Student: The target is bacterial UspA3: MKILVGYRGVDVGKDLLEIALMHAKAFNGEVLVVTSMMGGERTEQPRIEDAEKNLKDAKQYFDENGITAHSHLLVRGVEAGEDIIDFAKEKQVDEIIIGVKSRSKVGKLLFGSTAQAIILRAPCPVVTVR

The starting design is an antibody Fv: VH: QITLKESGPTLVKPTQTLTLTCTFSGFSLSTYGVEVSWIRQPPGKALEWLASISNNYPNLNNPSLKSRLTVTKDTSKNQVVLTMTNMDPVDTATYYCARPLSGNINDATDVVWGQGTLVTVSS VL: DIQMTQSPSSLSTSVGDRVTITCRASQGIYDFLAWYQQKPGKAPKLLIYAASNLQSGVASRFSGSGSGTDFTFTISSLQPEDVATYFCQQYLYYPRTFGQGTKLEIK

Backbone model:
Amino acid sequence: MKILVGYRGVDVGKDLLEIALMHAKAFNGEVLVVTSMMGGERTEQPRIEDAEKNLKDAKQYFDENGITAHSHLLVRGVEAGEDIIDFAKEKQVDEIIIGVKSRSKVGKLLFGSTAQAIILRAPCPVVTVR
Amino acid sequence: QITLKESGPTLVKPTQTLTLTCTFSGFSLSTYGVEVSWIRQPPGKALEWLASISNNYPNLNNPSLKSRLTVTKDTSKNQVVLTMTNMDPVDTATYYCARPLSGNINDATDVVWGQGTLVTVSS
Amino acid sequence: DIQMTQSPSSLSTSVGDRVTITCRASQGIYDFLAWYQQKPGKAPKLLIYAASNLQSGVASRFSGSGSGTDFTFTISSLQPEDVATYFCQQYLYYPRTFGQGTKLEIK
Repeated sequence: MKILVGYRGVDVGKDLLEIALMHAKAFNGEVLVVTSMMGGERTEQPRIEDAEKNLKDAKQYFDENGITAHSHLLVRGVEAGEDIIDFAKEKQVDEIIIGVKSRSKVGKLLFGSTAQAIILRAPCPVVTVR
Repeated sequence: QITLKESGPTLVKPTQTLTLTCTFSGFSLSTYGVEVSWIRQPPGKALEWLASISNNYPNLNNPSLKSRLTVTKDTSKNQVVLTMTNMDPVDTATYYCARPLSGNINDATDVVWGQGTLVTVSS
Repeated sequence: DIQMTQSPSSLSTSVGDRVTITCRASQGIYDFLAWYQQKPGKAPKLLIYAASNLQSGVASRFSGSGSGTDFTFTISSLQPEDVATYFCQQYLYYPRTFGQGTKLEIK
């Protein structure tokens, strides 16, 4: 089983890794820890340097727990949601795990634009973590 | 094992159109995320990226040459074709096709260049 | 377009010497910087990616450092087989752009 974690390294980051570890152990799976950035400009917060460090730490977390993991930093000029969807197809993943950070204001959206895109158009089941 | 090989004319007259074919093996352009690029190198000069083509992204052409370049693919034949119009002596270069570094910074696994083909443009 | 300025343009030194080549990007490229080796009549060979990561099968005497705009390529102890031209490349933005190269010779 191949599990893709859409990782930002803060906020719900630890919860994402714990859920991914639980699923990888349960299904004898491997984990792809992925951060996607549009490039050229800051989009939401993580700097590329921070992203590289956070991905390294995440890979080490899985290594210490005996789970095969690979980290990927994608900067392909594509919105993060689309990039995650494309990468999931590219790697033929069985499951996507993403964080949902904010509650929408009344009458608009329950999820940010990245999470919404993934939930609606992913090629596989999506697990959301709050 | 990934291989790429460029083929086409080695001598072209000014104003003519150059057509180069990249024939490859060990991968398919039907695979998501796979990119093939054309890069040239004038004698003694820097490498210049010309164009890229993939399955799932728009074709990209170097803006300095964009109206002169067309890149097409034939996935069933494992081929990519570069067409470059209105050739000039300054376009004399070795032309390469390659599997390039991608926007996945942590992945250099499949970076492979063809041997290149020298194209001379002269009257 | 991002210009890659490489120096020196040529370098002649002795076997066993430390070689240092620099590359500057005209704007920030984070760590999206590669180093290639090119021998006469051959295609470029990737040595370093992500500014500092050694490509599989590349000798450990080669290394890279830097981030942002300023990058350094080092050969810790020059060997006879290292005579070549070395290029940097940025791979963050399109068009992909390359340095002019450094021709390395043994005196």

How does it sit on the target?

Tutor: All structures and binding effects here are predicted, not measured. H: and L: mark the antibody's heavy and light chains, each numbered sequentially; unprefixed residues belong to the target.

In CDR-H3, H:Gly103 and H:Ile105 make backbone-to-backbone hydrogen bonds with Val75 and Leu73, while H:Asn104 hydrogen-bonds to His72. H:Tyr32 rests against Lys89, and H:Tyr57 meets Arg76 and Val78. L:Phe32 and L:Leu92 cover Val75, L:Tyr30 touches Ile48, L:Tyr93 touches Gly40, and L:Asp31 lies near Glu52.

Student: What is the expected outcome of the first trial, H:p.Asn104Pro?

Tutor: Binding is likely impaired, so the start remains the working design. Asparagine bonds to His72 and lies against it and Leu74 on a target strand; the variant has no reliable pose. Proline lacks that amide and restricts the backbone, either of which could matter.

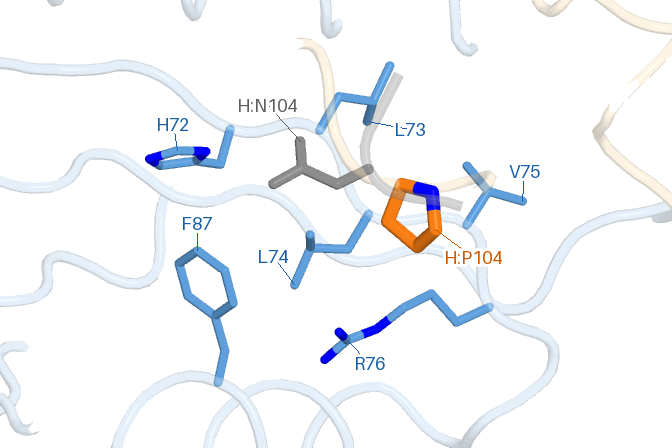
H:p.Asn104Pro overlaid on the earlier pose, with the old side chain gray, the new one orange and target residues, including His72 and Leu74, blue. In every panel, a dashed line is a polar contact in that particular model; the text follows the consensus of the predictions, so the two can differ.

Student: Where does L:p.Leu92Phe stand relative to the working design?

Tutor: Behind it in predicted binding, so leucine stays. This CDR-L3 residue packs against Val75, but with phenylalanine the binder's placement is uncertain. Both are hydrophobic, suggesting that the ring's size or shape fits poorly.

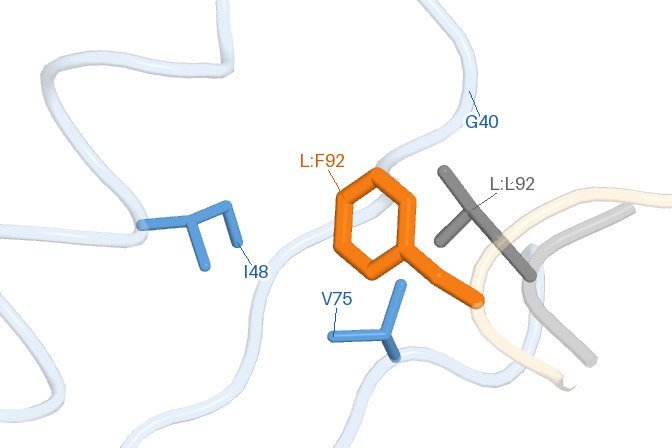
L:p.Leu92Phe with target Gly40, Ile48 and Val75.

Student: Would H:p.Gly103Tyr make the binder better?

Tutor: Probably not; predicted binding is worse, and glycine stays. Its backbone pairs with Val75, whereas the variant cannot be placed with confidence. A side chain may obstruct that close approach.

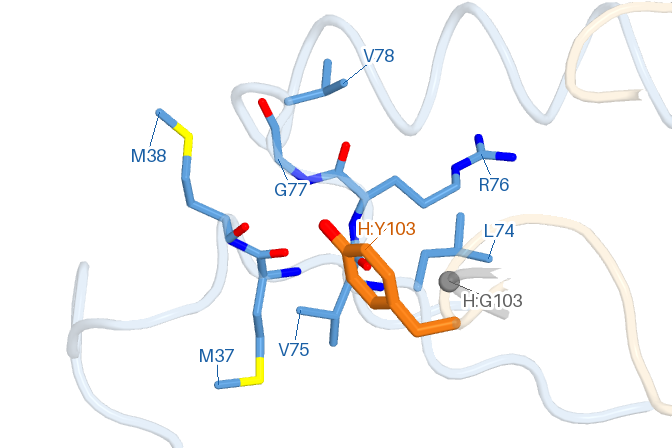
H:p.Gly103Tyr overlaid on the earlier pose, with target Leu74, Val75 and Arg76.

Student: What verdict would you give H:p.Asp107Glu?

Tutor: Favourable; predicted binding goes up, and the change enters the working design. Aspartate has no steady contact from this CDR-H3 position. Glutamate, one methylene longer, packs against His72 and forms a salt bridge with Lys91, apparently outweighing the like charge of nearby Glu90. H:Asn106 also gains packing against Ser71 and His72, and H:Tyr57 against Asp86.

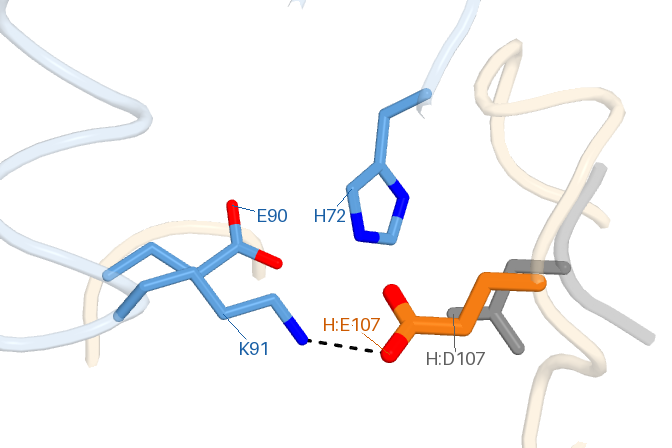
H:p.Asp107Glu with target His72, Glu90 and Lys91.

Student: Rank H:p.Asn56Asp against the working design: which binds more strongly?

Tutor: The working design, by a wide predicted margin, so it stands. In it, H:Asn56 of CDR-H2 hydrogen-bonds to Asp86 on a target helix. The variant has no dependable pose, plausibly because it replaces a hydrogen-bond donor with a negative charge facing another.

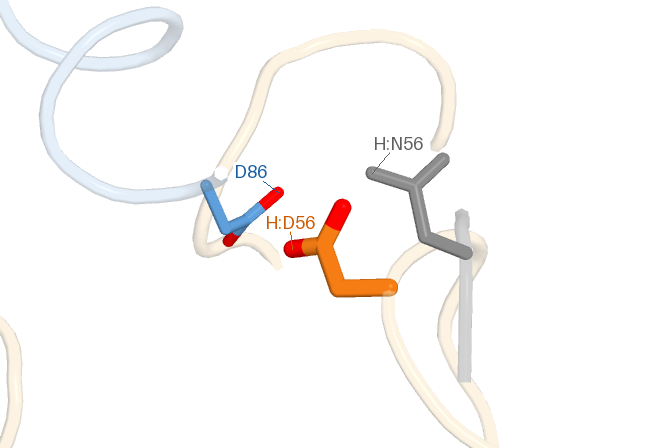
H:p.Asn56Asp overlaid on the earlier pose, with target Asp86.

Student: A colleague asks how H:p.Gly103Ala compares with the working design. What is your view?

Tutor: It is predicted to bind far more poorly and is dropped. Glycine's backbone bond to Val75 gives way to an uncertain pose. Since both alanine and tyrosine lose, this position probably has no spare room or needs backbone angles that favour glycine.

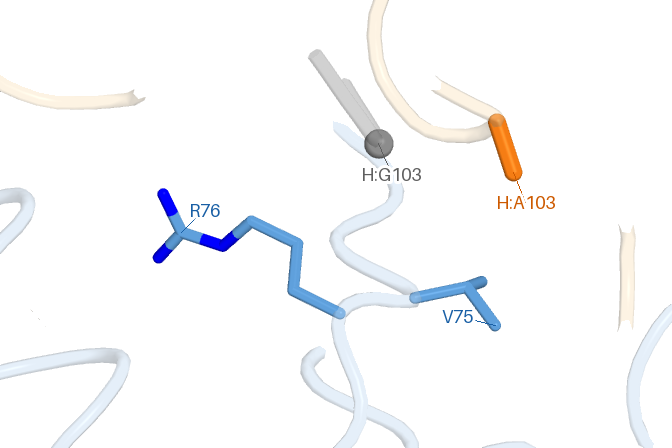
H:p.Gly103Ala with target Val75 and Arg76.

Student: What outcome is expected for H:p.Ile105Thr?

Tutor: Binding is likely much impaired, so the change is set aside. Isoleucine both bonds to Leu73 through its backbone and packs against it; threonine yields no trustworthy arrangement. It has the same backbone groups, so its smaller, more polar side chain is the likely cause.

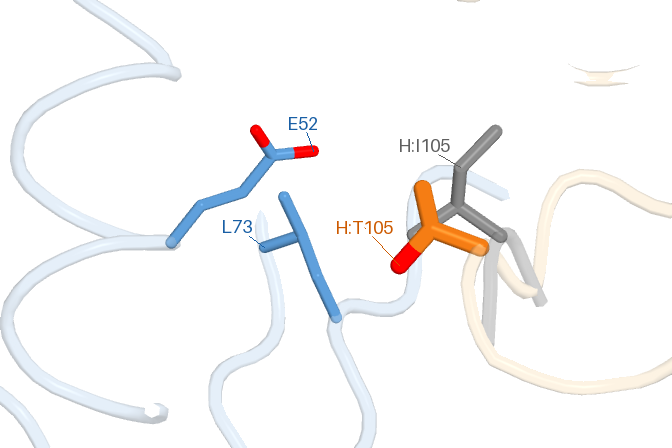
H:p.Ile105Thr with target Glu52 and Leu73.

Student: Where does H:p.Asn104Ile stand?

Tutor: Far behind the working design in predicted binding, so asparagine stays. Isoleucine might suit Leu74, but its side chain cannot hydrogen-bond to His72, and no clear pose emerges. Together with proline, this suggests that the polar amide matters.

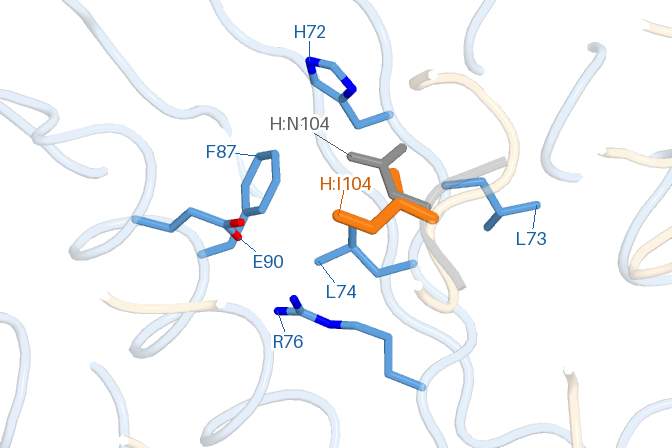
H:p.Asn104Ile with target His72, Leu74 and Phe87.

Student: Would H:p.Glu107Ala improve the binder?

Tutor: Probably not; it looks far worse in the predictions, and glutamate remains. The variant's placement is unresolved, but a methyl group cannot form the Lys91 salt bridge and probably falls short of His72. Removing the repulsion from Glu90 apparently does not compensate.

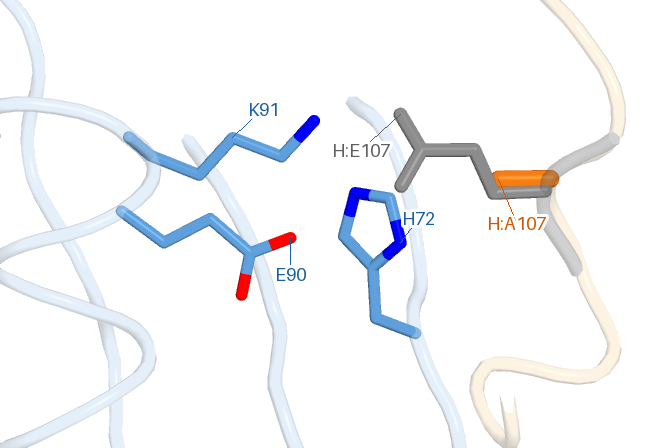
H:p.Glu107Ala with target His72, Glu90 and Lys91.

Student: What is your verdict on H:p.Tyr32Leu?

Tutor: Unfavourable; computed binding drops sharply, so tyrosine is kept. In the working design, this CDR-H1 ring lies against Lys89 and Glu90. Leucine gives no credible pose, perhaps because it lacks the broad face and hydroxyl that suit those long, charged side chains.

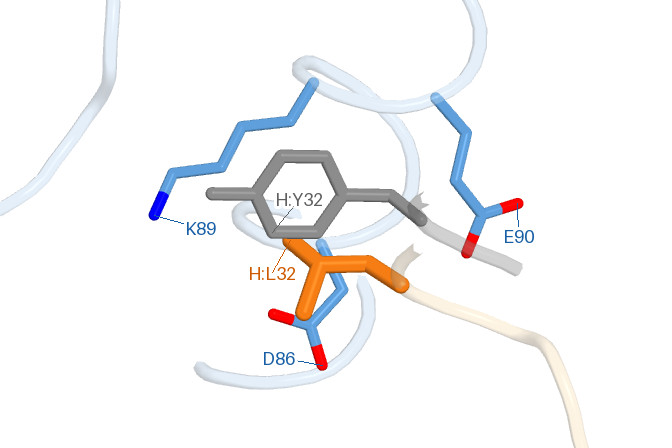
H:p.Tyr32Leu with target Asp86, Lys89 and Glu90.

Student: Which binds more strongly, L:p.Asp31Arg or the working design?

Tutor: The variant is predicted to be stronger and becomes the working design. Aspartate in CDR-L1 puts a negative charge beside Glu52 on a target helix; arginine forms a salt bridge with it. Turning repulsion into attraction probably explains the gain, even though H:Tyr57 loses its packing against Asp86.

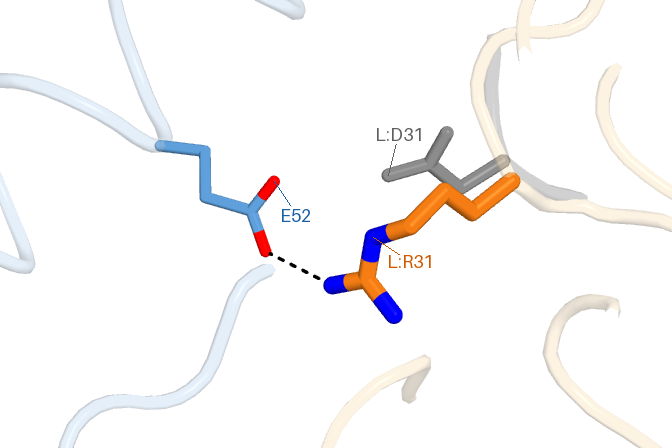
L:p.Asp31Arg with target Glu52.

Student: My colleague wonders whether L:p.Gly28His shifts binding either way. Does it?

Tutor: No, predicted binding is comparable, and the change is not kept. Glycine in CDR-L1 only grazes Gln45, while histidine packs against it. L:Tyr30 gains a hydrogen bond to the Gln45 backbone but loses packing against Glu52, so the effects may cancel.

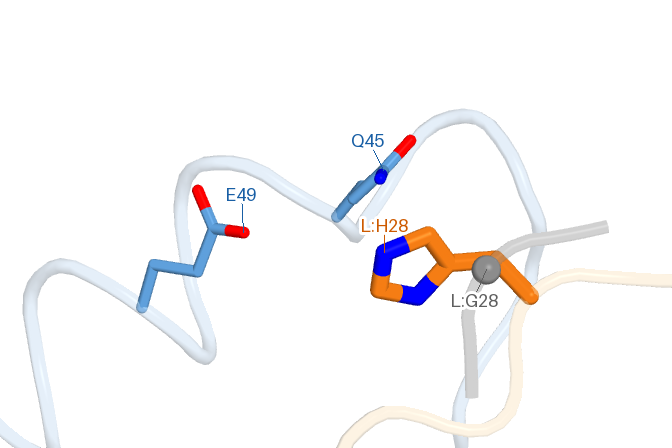
L:p.Gly28His with target Gln45 and Glu49.

Student: What is the expected outcome of H:p.Leu60Val?

Tutor: Binding is likely comparable, so leucine stays. It just brushes Gly77 from CDR-H2, and the shorter valine makes no lasting contact. That marginal touch seems to contribute little.

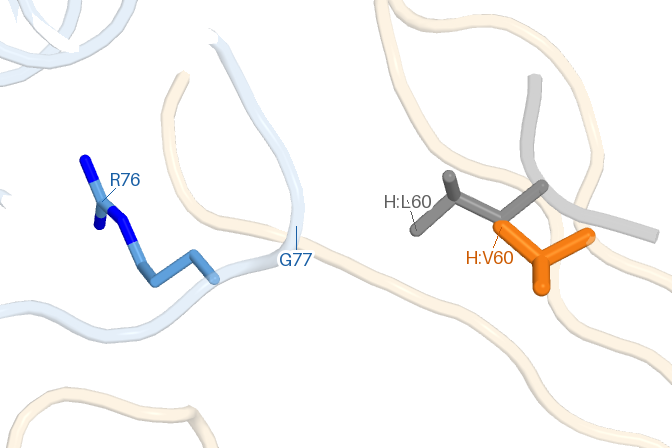
H:p.Leu60Val with target Arg76 and Gly77.

Student: Where does L:p.Phe32Glu stand against the working design?

Tutor: Far behind in modelled binding, so phenylalanine remains. Its ring covers Val75 from CDR-L1, whereas the variant finds no convincing pose. A carboxylate is probably costly to bury against that hydrophobic side chain.

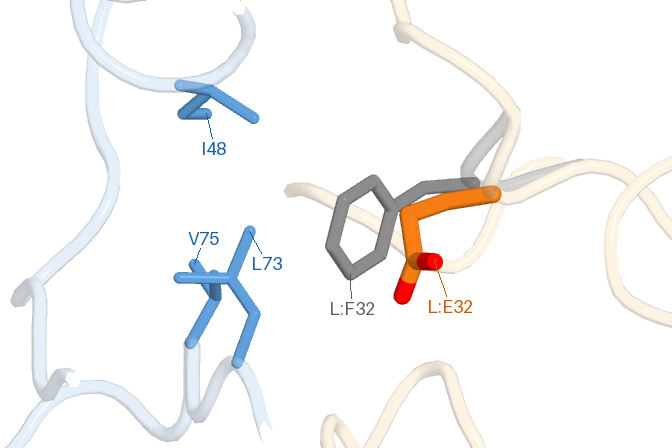
L:p.Phe32Glu with target Ile48, Leu73 and Val75.

Student: Would H:p.Ile105Leu make the binder better?

Tutor: Probably, yes; predicted binding improves, and the change is carried forward. Both residues make the backbone bond to Leu73 and pack against it, while elsewhere H:Asn56 loses packing against Asp86. These contacts do not explain the gain. Leucine may fit better because it branches farther from the backbone than isoleucine or threonine.

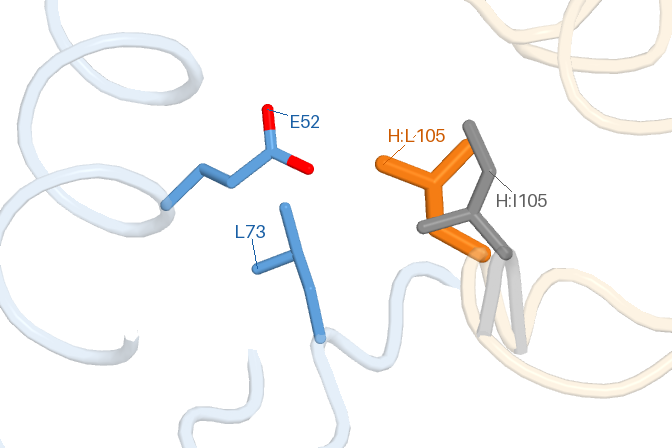
H:p.Ile105Leu with target Glu52 and Leu73.

Student: What verdict would you give H:p.Glu107Asp?

Tutor: Unfavourable; predicted binding goes down, so glutamate stays. Unlike in the starting design, aspartate here forms the Lys91 salt bridge. It also avoids Glu90, and L:Arg31 gains packing against Glu52, but glutamate's contact with His72 is lost. This suggests that reach matters as well as charge.

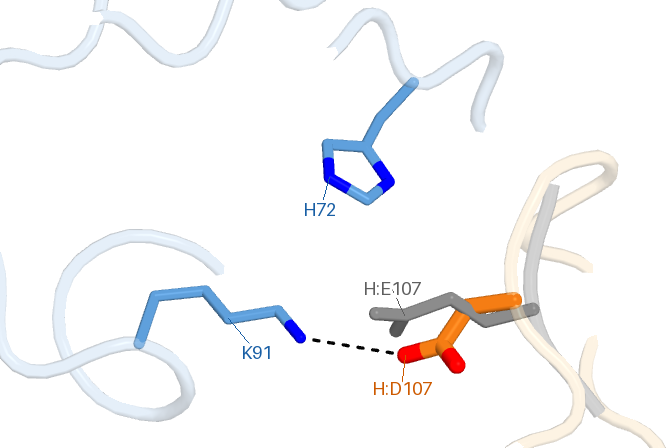
H:p.Glu107Asp with target His72 and Lys91.

Student: Which design ranks best overall?

Tutor: The one combining H:p.Asp107Glu, L:p.Asp31Arg and H:p.Ile105Leu. It is predicted to bind far better than the start, with a confidently modelled interface.

Its sequence is: VH: QITLKESGPTLVKPTQTLTLTCTFSGFSLSTYGVEVSWIRQPPGKALEWLASISNNYPNLNNPSLKSRLTVTKDTSKNQVVLTMTNMDPVDTATYYCARPLSGNLNEATDVVWGQGTLVTVSS VL: DIQMTQSPSSLSTSVGDRVTITCRASQGIYRFLAWYQQKPGKAPKLLIYAASNLQSGVASRFSGSGSGTDFTFTISSLQPEDVATYFCQQYLYYPRTFGQGTKLEIK

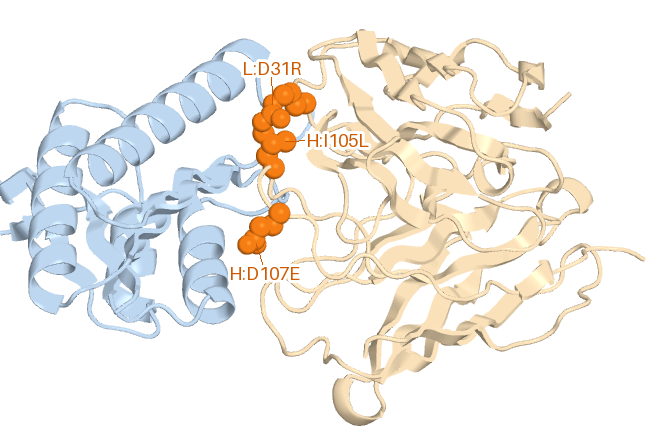
The whole final complex, with the target pale blue, the binder pale orange and side chains that differ from the start as orange spheres.

Student: What does this target want from a binder?

Tutor: The predictions favour a CDR-H3 that pairs with the target from Ser71 to Val75. That means glycine at H:103, a hydrogen-bonding asparagine at H:104 and a hydrophobic residue at H:105, with leucine the best tried. H:Asn106 adds bonds to the backbone of Ser71 and Leu73.

Around that core, they favour matched polar partners: H:Glu107 reaching Lys91 and His72, L:Arg31 facing Glu52, and neutral H:Asn56 bonding to Asp86. They also favour aromatic H:Tyr32 against Lys89, and hydrophobic L:Phe32 and L:Leu92 around Val75. The changes tried at the peripheral positions L:28 and H:60 make little difference.

They disfavour side chains at H:103, losing the amide at H:104, shortening H:107, leucine at H:32 and a bulky ring at L:92. They also argue against negative charge beside Glu52 or Asp86, and against polar replacements for the side chains covering Leu73 and Val75.